User: The target is a NUDIX domain-containing protein from unclassified Caldilineaceae.

Target sequence: MARLRYVTGGGVVVCMDQVVLLDRPSRQEIRLPKGHVEPGEEPEVAARRETAEETGFADLRLLAGLGVQTVKFEYLNKRVRRTEHWFLYQLGSAVRQGRPPEDERQFRTMWRPWALARDLLTFEAERRILAEAILVWRKLQARA

Starting minibinder: MLAELIRRALRGVSDEDADADYPMYAAAILRSPEGRNISSAEFYRVFDEVMAERRRERERRAR

Here is the predicted structure of the unmutated complex.
């Protein structure tokens, strides 16, 4: 069986106890922003770029890394291993930039409180990332 | 009343844009004199109620 490996960067963006989610109606999925790390690109750079492309929020202030998650599955007779790098961002400017047309067609942006956001996420792997993010966020808020 | 402040801020704004731009509306209202004593949690609760009301009204009109 053929093997496929790739790396992604993704973002949890926070503002006033709300996090941004992407509703993908065509697949009936609710997701965190995420996309491929391109050749020569650092994972945090990819996460920032993909988050901005998918949500329109480009003023992202890195708060912390949320670690690396490996997801393994089979798809079209391939063993897939996806390495996911996740980052926690504080939203700076609430003004959205224009999104690429394909992202505008695919994703609707929405903001939800932490617990609701976790429950709305379609995939358990992303729910785990959000659970880690809220713990990190609370620790950072306690230091302030 | 907070619900009225939110309805006024959302006048002419689509539900999609309202959801996507939530932080802008929250910041504007919570920074105002009228919003000084309102928590983020209360703002979300009332905002969500206003959005639900808008959806129900739209559904009635489409009938």
């Amino acid at each position: 069986m053929a093997r496929l490996r790739y790396v992604t960067g993704g973002g949890v963006v926070v503002c006033m106890d709300q996090v941004v989610l992407l509703d993908r109606p065509s697949r009936q999925e609710i997701r965190l922003p995420k996309g491929h790390v391109e050749p020569g690109e650092e994972p945090e750079v990819a996460a920032r770029r993909e988050t901005a492309e998918e949500t329109g929020f480009a003023d992202l202030r890195l708060l912390a890394g949320l670690g690396v998650q490996t997801v393994k599955f089979e798809y079209l007779n391939k063993r897939v291993r996806r390495t996911e790098h996740w980052f926690l961002y504080q939203l700076g400017s609430a003004v959205r930039q224009g999104r690429p047309p394909e992202d505008e067609r695919q994703f609707r942006t929405m903001w939800r409180p932490w617990a609701l956001a976790r429950d709305l996420l379609t995939f358990e792997a992303e729910r785990r990332i959000l659970a880690e993010a809220i713990l990190v966020w609370r620790k950072l808020q306690a230091r302030a | 009343m907070l619900a009225e402040l939110i309805r006024r801020a959302l006048r002419g704004v689509s539900d999609e844009d309202a959801d996507a731009d939530y932080p802008m509306y929250a910041a504007a209202i919570l920074r105002s004199p009228e919003g000084r004593n309102i928590s983020s949690a209360e703002f979300y609760r009332v905002f969500d109620e206003v959005m639900a009301e808008r959806r129900r009204e739209r559904e009635r009109r489409a009938r």

All structures and binding outcomes here are computed predictions, not measurements.

What does Y22F do to the binder?

Model: Tyr22, in the binder's second helix, lies against the target's Gln18 and Trp111. The mutant ranks higher and becomes the best design so far. Phe22 keeps both contacts, and the binder's Ser40 now meets the target's Met16. The ring seems to be what matters here, and dropping the hydroxyl may spare a polar group an awkward environment.

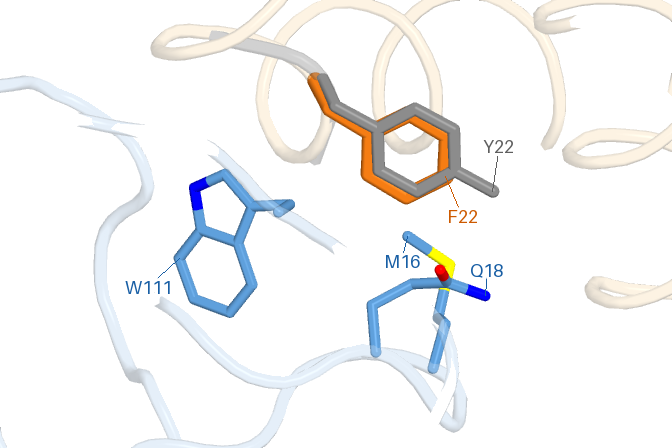
Y22F beside the target's Met16, Gln18 and Trp111, with the old side chain gray, the new one orange and target residues blue. In every panel, a dashed line is a polar contact in that particular model; the description keeps to bonds found in a majority of the models.

User: With Phe22 in place, what about Y44V?

Model: Tyr44, in the third helix, rests on the target's Gln18 and Pro113. Predicted affinity decreases, so Tyr44 stays. Val44 touches Met16 and Gln18 but misses Pro113. The binder's Asp19 gains a backbone hydrogen bond with Trp111, and Phe22 and Pro23 add packing, while its Asp17 loses a salt bridge to Arg96. Valine may be a poor substitute because it is branched close to the backbone and cannot hydrogen bond through its side chain.

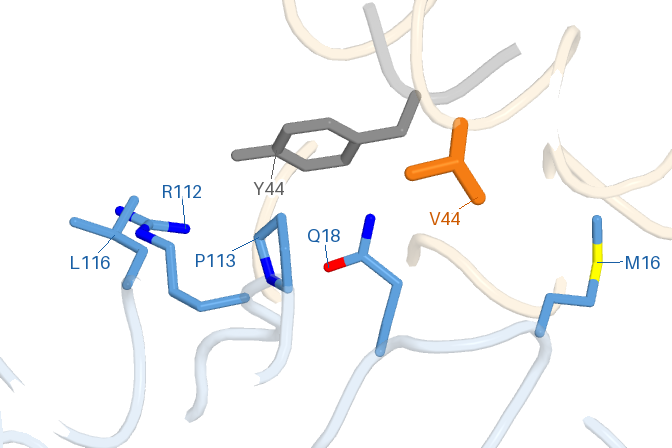
Y44V with the target's Met16, Gln18, Arg112, Pro113 and Leu116.

User: How does D17W fare?

Model: The binder's Asp17, in the second helix, forms that salt bridge with the target's Arg96. This mutant ranks far lower, and no reliable bound arrangement emerges. Tryptophan removes the charge and adds a great deal of bulk, and this edit cannot separate the two effects.

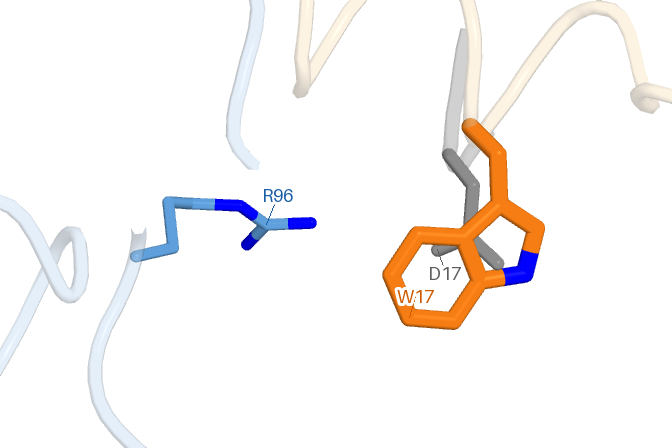
D17W next to the target's Arg96.

User: And A20L?

Model: Ala20, in the same helix, nestles against the target's Arg96 and Thr109 and makes a hydrogen bond to Trp111 involving the backbone. With leucine, predicted affinity decreases sharply and the binder's placement becomes uncertain. A larger side chain probably prevents the close approach that the hydrogen bond needs.

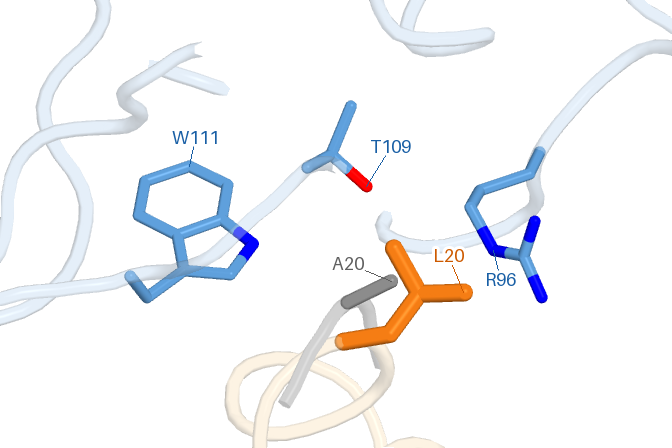
A20L among the target's Arg96, Thr109 and Trp111.

User: What happens with M24D?

Model: Met24, also in the second helix, only grazes the target's Ala94. The mutant ranks lower. Asp24 is just as marginal a contact, so the interface does not explain the drop. Aspartate's weak preference for helices, or another negative charge near the binder's Asp19 and Asp21, could be responsible.

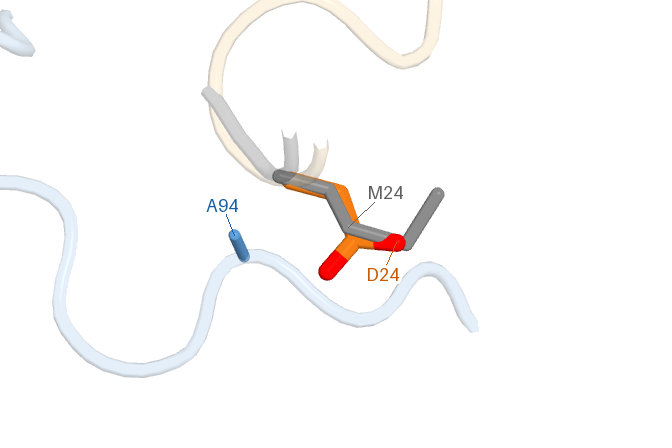
M24D near the target's Ala94.

User: What about S40R?

Model: Ser40, in the third helix, sits against the target's Met16 and hydrogen bonds to the target's Asp17. Predicted affinity decreases steeply, and the complex cannot be modelled with confidence. Arginine could in principle pair with that aspartate, but it is probably too long for a spot so close to the target.

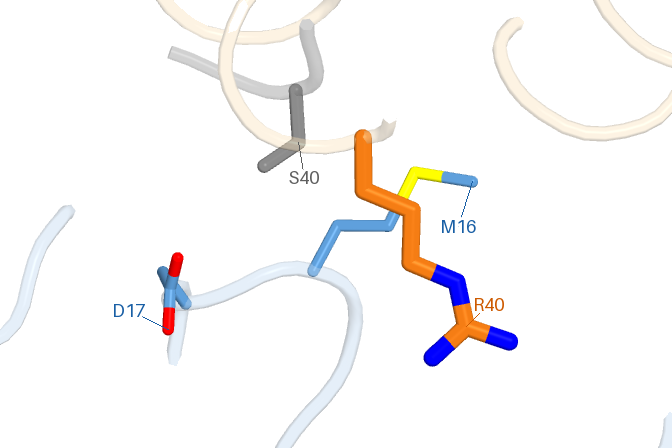
S40R with the target's Met16 and Asp17.

User: What does E16A do?

Model: The binder's Glu16, in the second helix, leans on the target's Arg108. The alanine mutant ranks much lower. Ala16 has no consistent contact, the binder's Asp17 loses its salt bridge to Arg96, and Asp19 comes away from Met110. A long acidic side chain may help settle this end of the helix beside the target's arginines.

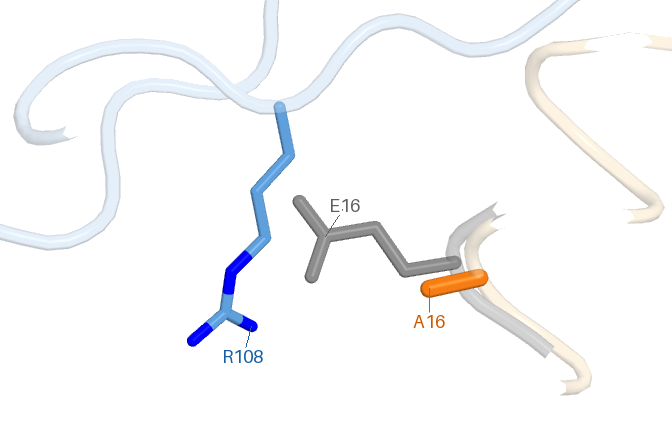
E16A beside the target's Arg108.

User: How about Y44S?

Model: Position 44 still holds tyrosine, against the target's Gln18 and Pro113. Predicted affinity increases, and this mutant, carrying Phe22 and Ser44, is now the best design so far.

Ser44 packs against the target's Asp17 and Gln18 and hydrogen bonds to Gln18, through the backbone as well. The binder's Asp19 gains a backbone hydrogen bond with Trp111, and Phe22 reaches Cys15 and Met16. Meanwhile the binder's Asp17 parts from Arg96, and Ala26 loosens from Met16. Valine produces some of the same shifts yet ranks lower, so the likely advantage is a small polar side chain that fits closely and bonds to Gln18. The Arg96 salt bridge appears dispensable.

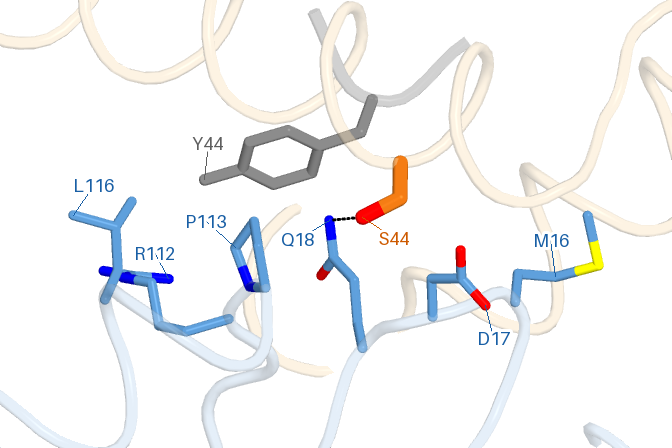
Y44S with the target's Met16, Asp17, Gln18, Arg112, Pro113 and Leu116.

User: On that design, what does P23Q do?

Model: Pro23, in the second helix, fits into a nonpolar patch formed by the target's Cys15, Phe57, Leu91, Ala94 and Trp111. The mutant ranks far lower, with no dependable docking position. Proline's compact ring seems well matched to this patch, whereas glutamine would push a longer, polar side chain into it and remove a constraint on the backbone.

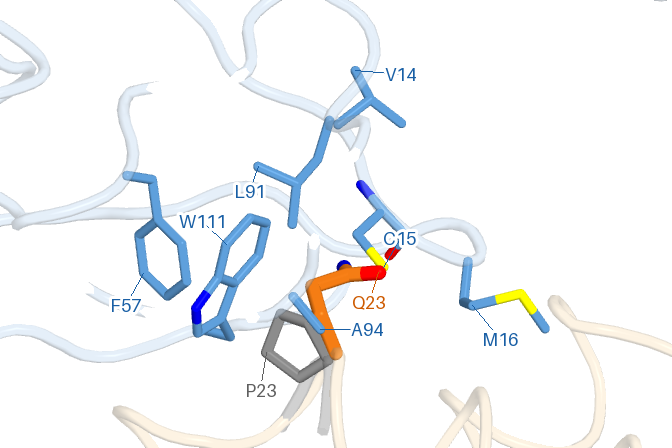
P23Q, laid onto the earlier design's pose, with the target's Val14, Cys15, Met16, Phe57, Leu91, Ala94 and Trp111.

User: And D19S?

Model: Asp19, in the second helix, touches the target's Met110, forms a salt bridge with Arg112 and bonds backbone to backbone with Trp111. Predicted affinity is essentially unchanged, so Asp19 stays. Ser19 preserves the backbone bond and adds hydrogen bonds to Arg112 and the Trp111 backbone. These may offset the lost salt bridge and some contacts that lapse at the binder's Ala20, Ala41 and Ser44.

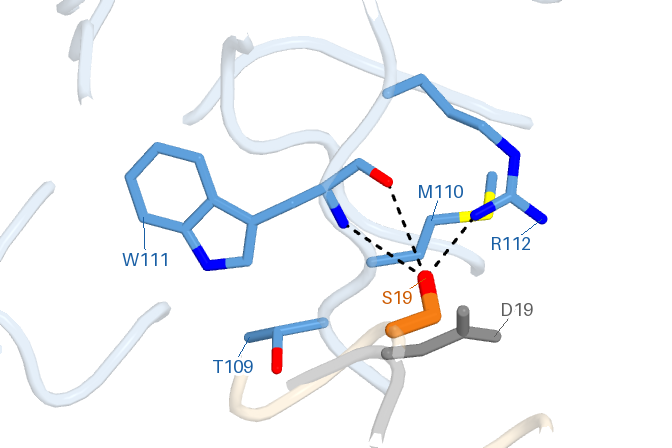
D19S with the target's Thr109, Met110, Trp111 and Arg112.

User: What comes of A26Y?

Model: Ala26, further along that helix, now only brushes the target's Met16. Tyrosine brings a large decrease in predicted affinity and leaves the binding arrangement in doubt. A light contact need not mean spare room: the ring may collide with Met16 or with the binder's own neighboring side chains.

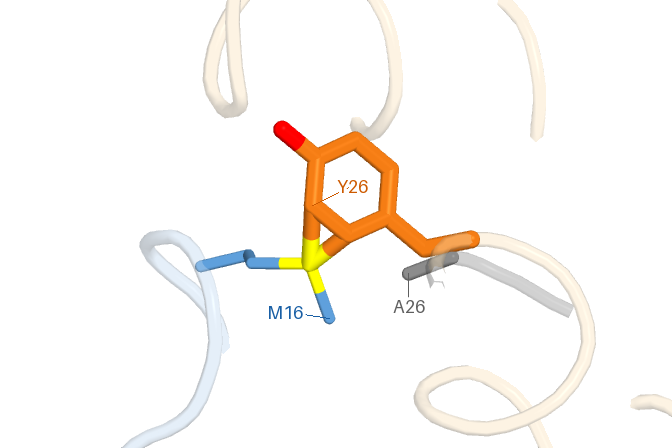
A26Y near the target's Met16.

User: What about L30V?

Model: Leu30, in the second helix, also lies against the target's Met16. The mutant ranks about level, and leucine is kept. Val30 hardly reaches Met16. The binder's Ser44 gains a hydrogen bond to the backbone of the target's Asp17, while Ala41 loses one to that residue. The full reach of leucine does not seem necessary.

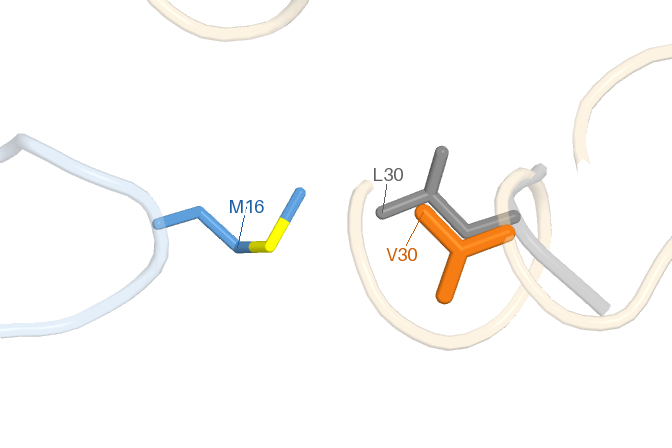
L30V beside the target's Met16.

User: How does M24W do?

Model: Met24 has only its glancing contact with the target's Ala94. Predicted affinity holds steady, and the edit is not carried forward. Trp24 is no more engaged than methionine, which suggests that the extra bulk points away from the interface.

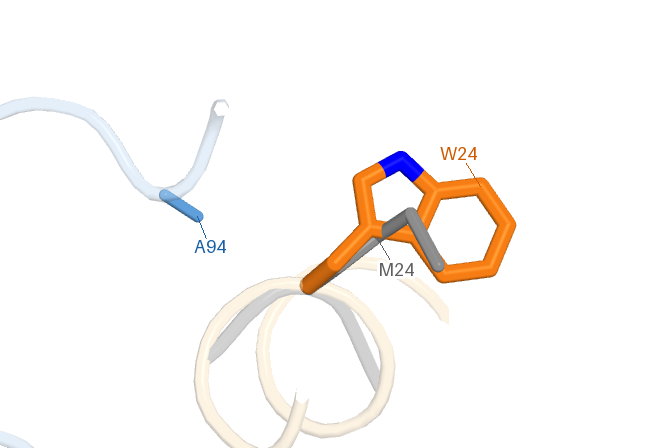
M24W near the target's Ala94.

User: And S44T?

Model: Ser44 packs against the target's Asp17 and Gln18 and hydrogen bonds to Gln18. Threonine ranks far lower. It still touches Gln18, but the hydrogen bonds and the Asp17 contact disappear. Although the hydroxyl is retained, the added methyl probably spoils the close fit, consistent with the poor showing of similarly branched valine.

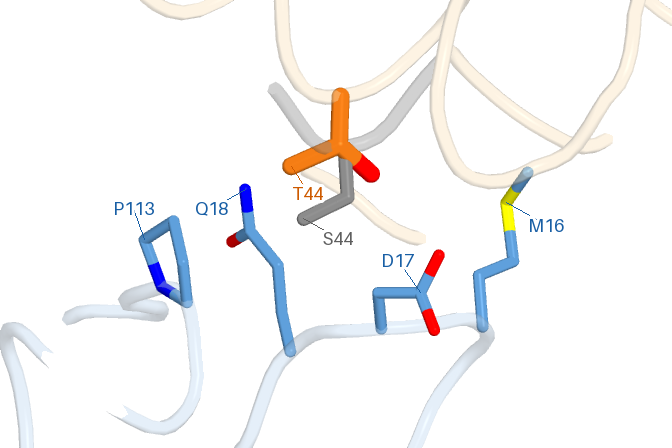
S44T with the target's Met16, Asp17, Gln18 and Pro113.

User: What does S40I do?

Model: In the best design so far, Ser40 rests on the target's Met16. Predicted affinity decreases with isoleucine. Ile40 touches both Met16 and the target's Asp17, but the binder's Ala41 loses its backbone hydrogen bond to that aspartate. Together with the arginine result, this suggests that larger side chains crowd the site even when they add contact.

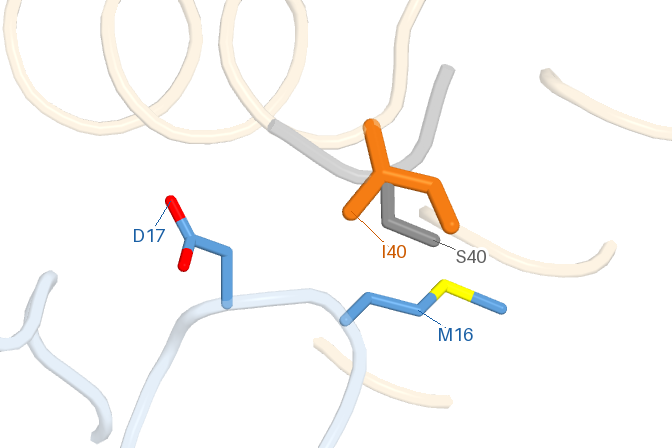
S40I with the target's Met16 and Asp17.

User: What about D21N?

Model: Asp21, in the second helix, forms a salt bridge with the target's Arg96. The mutant ranks higher, so Asn21 joins Phe22 and Ser44 in the best design so far. Asn21 has only a faint contact with Arg96, and the binder's Ala41 loses its hydrogen bond to the target's Asp17. The contacts therefore do not account for the gain. One possibility is that removing a charge eases repulsion within this acidic stretch of the binder.

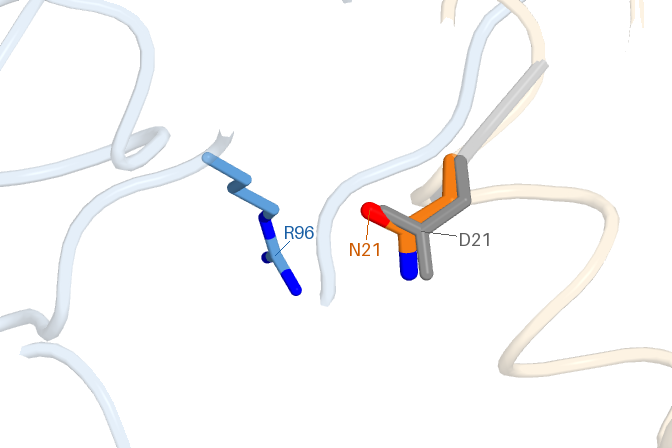
D21N next to the target's Arg96.

User: With Asn21 included, how does M24F fare?

Model: Met24 still just skims the target's Ala94. The ranking hardly moves, and methionine stays. Phe24 remains at the fringe of the interface, as tryptophan does. The position seems to accept large nonpolar side chains without getting anything extra from them.

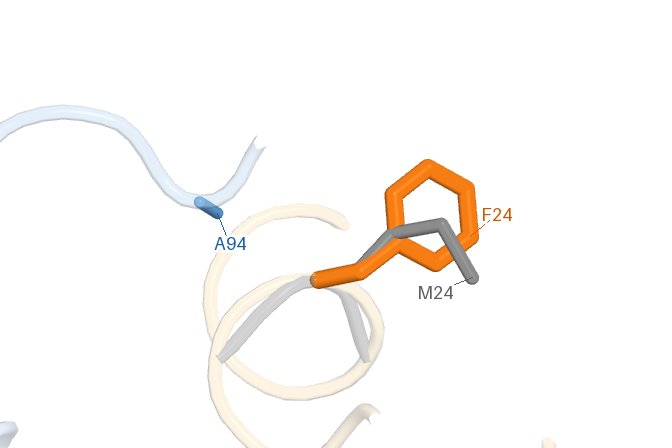
M24F near the target's Ala94.

User: And S44Q?

Model: Ser44 retains its packing against the target's Asp17 and Gln18 and its hydrogen bonding to Gln18. Predicted affinity decreases greatly. Gln44 touches both residues but forms no hydrogen bond. The binder's Ala20 comes off Thr109 and Asp48 comes off Pro113, although Glu16 gains a salt bridge with Arg108. Polarity alone seems insufficient, and the longer side chain probably nudges the binder out of position.

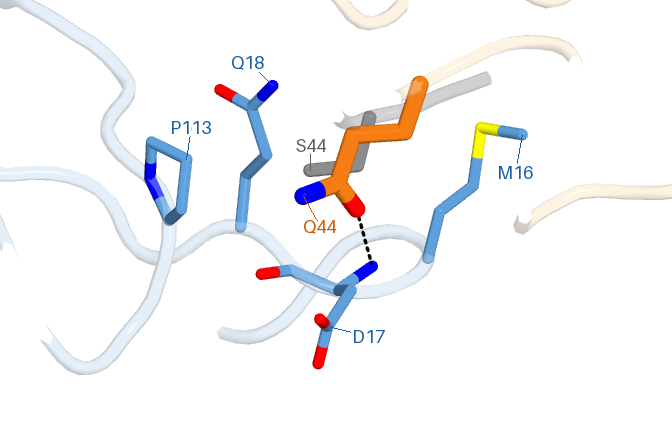
S44Q with the target's Met16, Asp17, Gln18 and Pro113.

User: What happens with N37G?

Model: Asn37 lies in a binder loop and has no lasting contact with the target. The mutant ranks about the same, so asparagine is kept. Gly37 makes no regular contact either, and the loop apparently tolerates the added flexibility.

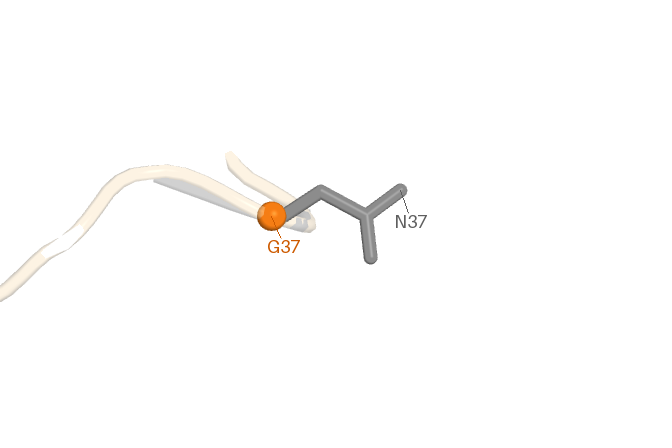
N37G, with no target residue close enough to be drawn.

User: Which design is best overall?

Model: The one combining Y22F, Y44S and D21N. It ranks far higher than the starting design, and its interface is predicted with confidence.

Final sequence: MLAELIRRALRGVSDEDADANFPMYAAAILRSPEGRNISSAEFSRVFDEVMAERRRERERRAR

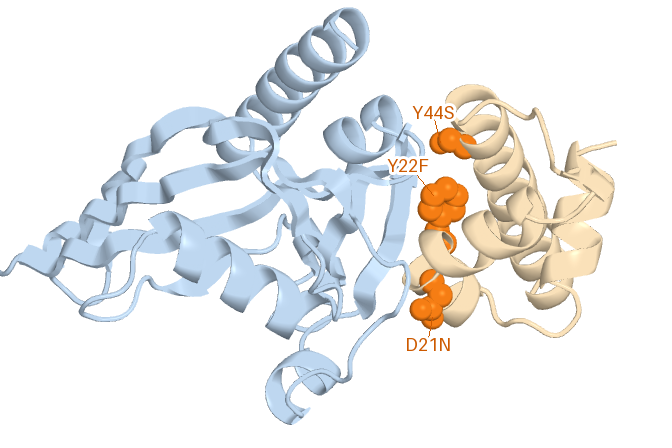
The whole final complex, with the target pale blue, the binder pale orange and the side chains that differ from the start as orange spheres.

User: What does this target want from a binder?

Model: The predictions favor a close fit against the target's strands around Cys15 to Gln18 and Thr109 to Pro113. On the binder's second helix, compact Pro23 fills the nonpolar patch, and phenylalanine at 22 lies against Cys15, Met16, Gln18 and Trp111. Ala20 and Asp19 hold the helix to Trp111 through backbone hydrogen bonding, with serine an equal alternative at 19.

On the third helix, they favor serine at 44, where it bonds to the target's Gln18, and at 40. The binder's Ser40, Leu30 and Phe43 gather around the target's Met16, and Asp48 rests on Pro113.

Charge pairing is less dependable. Neutral asparagine is favored over aspartate at 21, and the best design does without either salt bridge to the target's Arg96. Even so, the binder's Glu16 and Asp17 are worth keeping, since alanine at 16 and tryptophan at 17 both rank far lower in an earlier design.

The predictions argue against added bulk at binder positions 20, 26 and 40, glutamine at 23, aspartate at 24, and branched or longer replacements for Ser44. They leave more freedom for large nonpolar residues at 24, valine at 30 and glycine at 37, though none of these increases predicted affinity.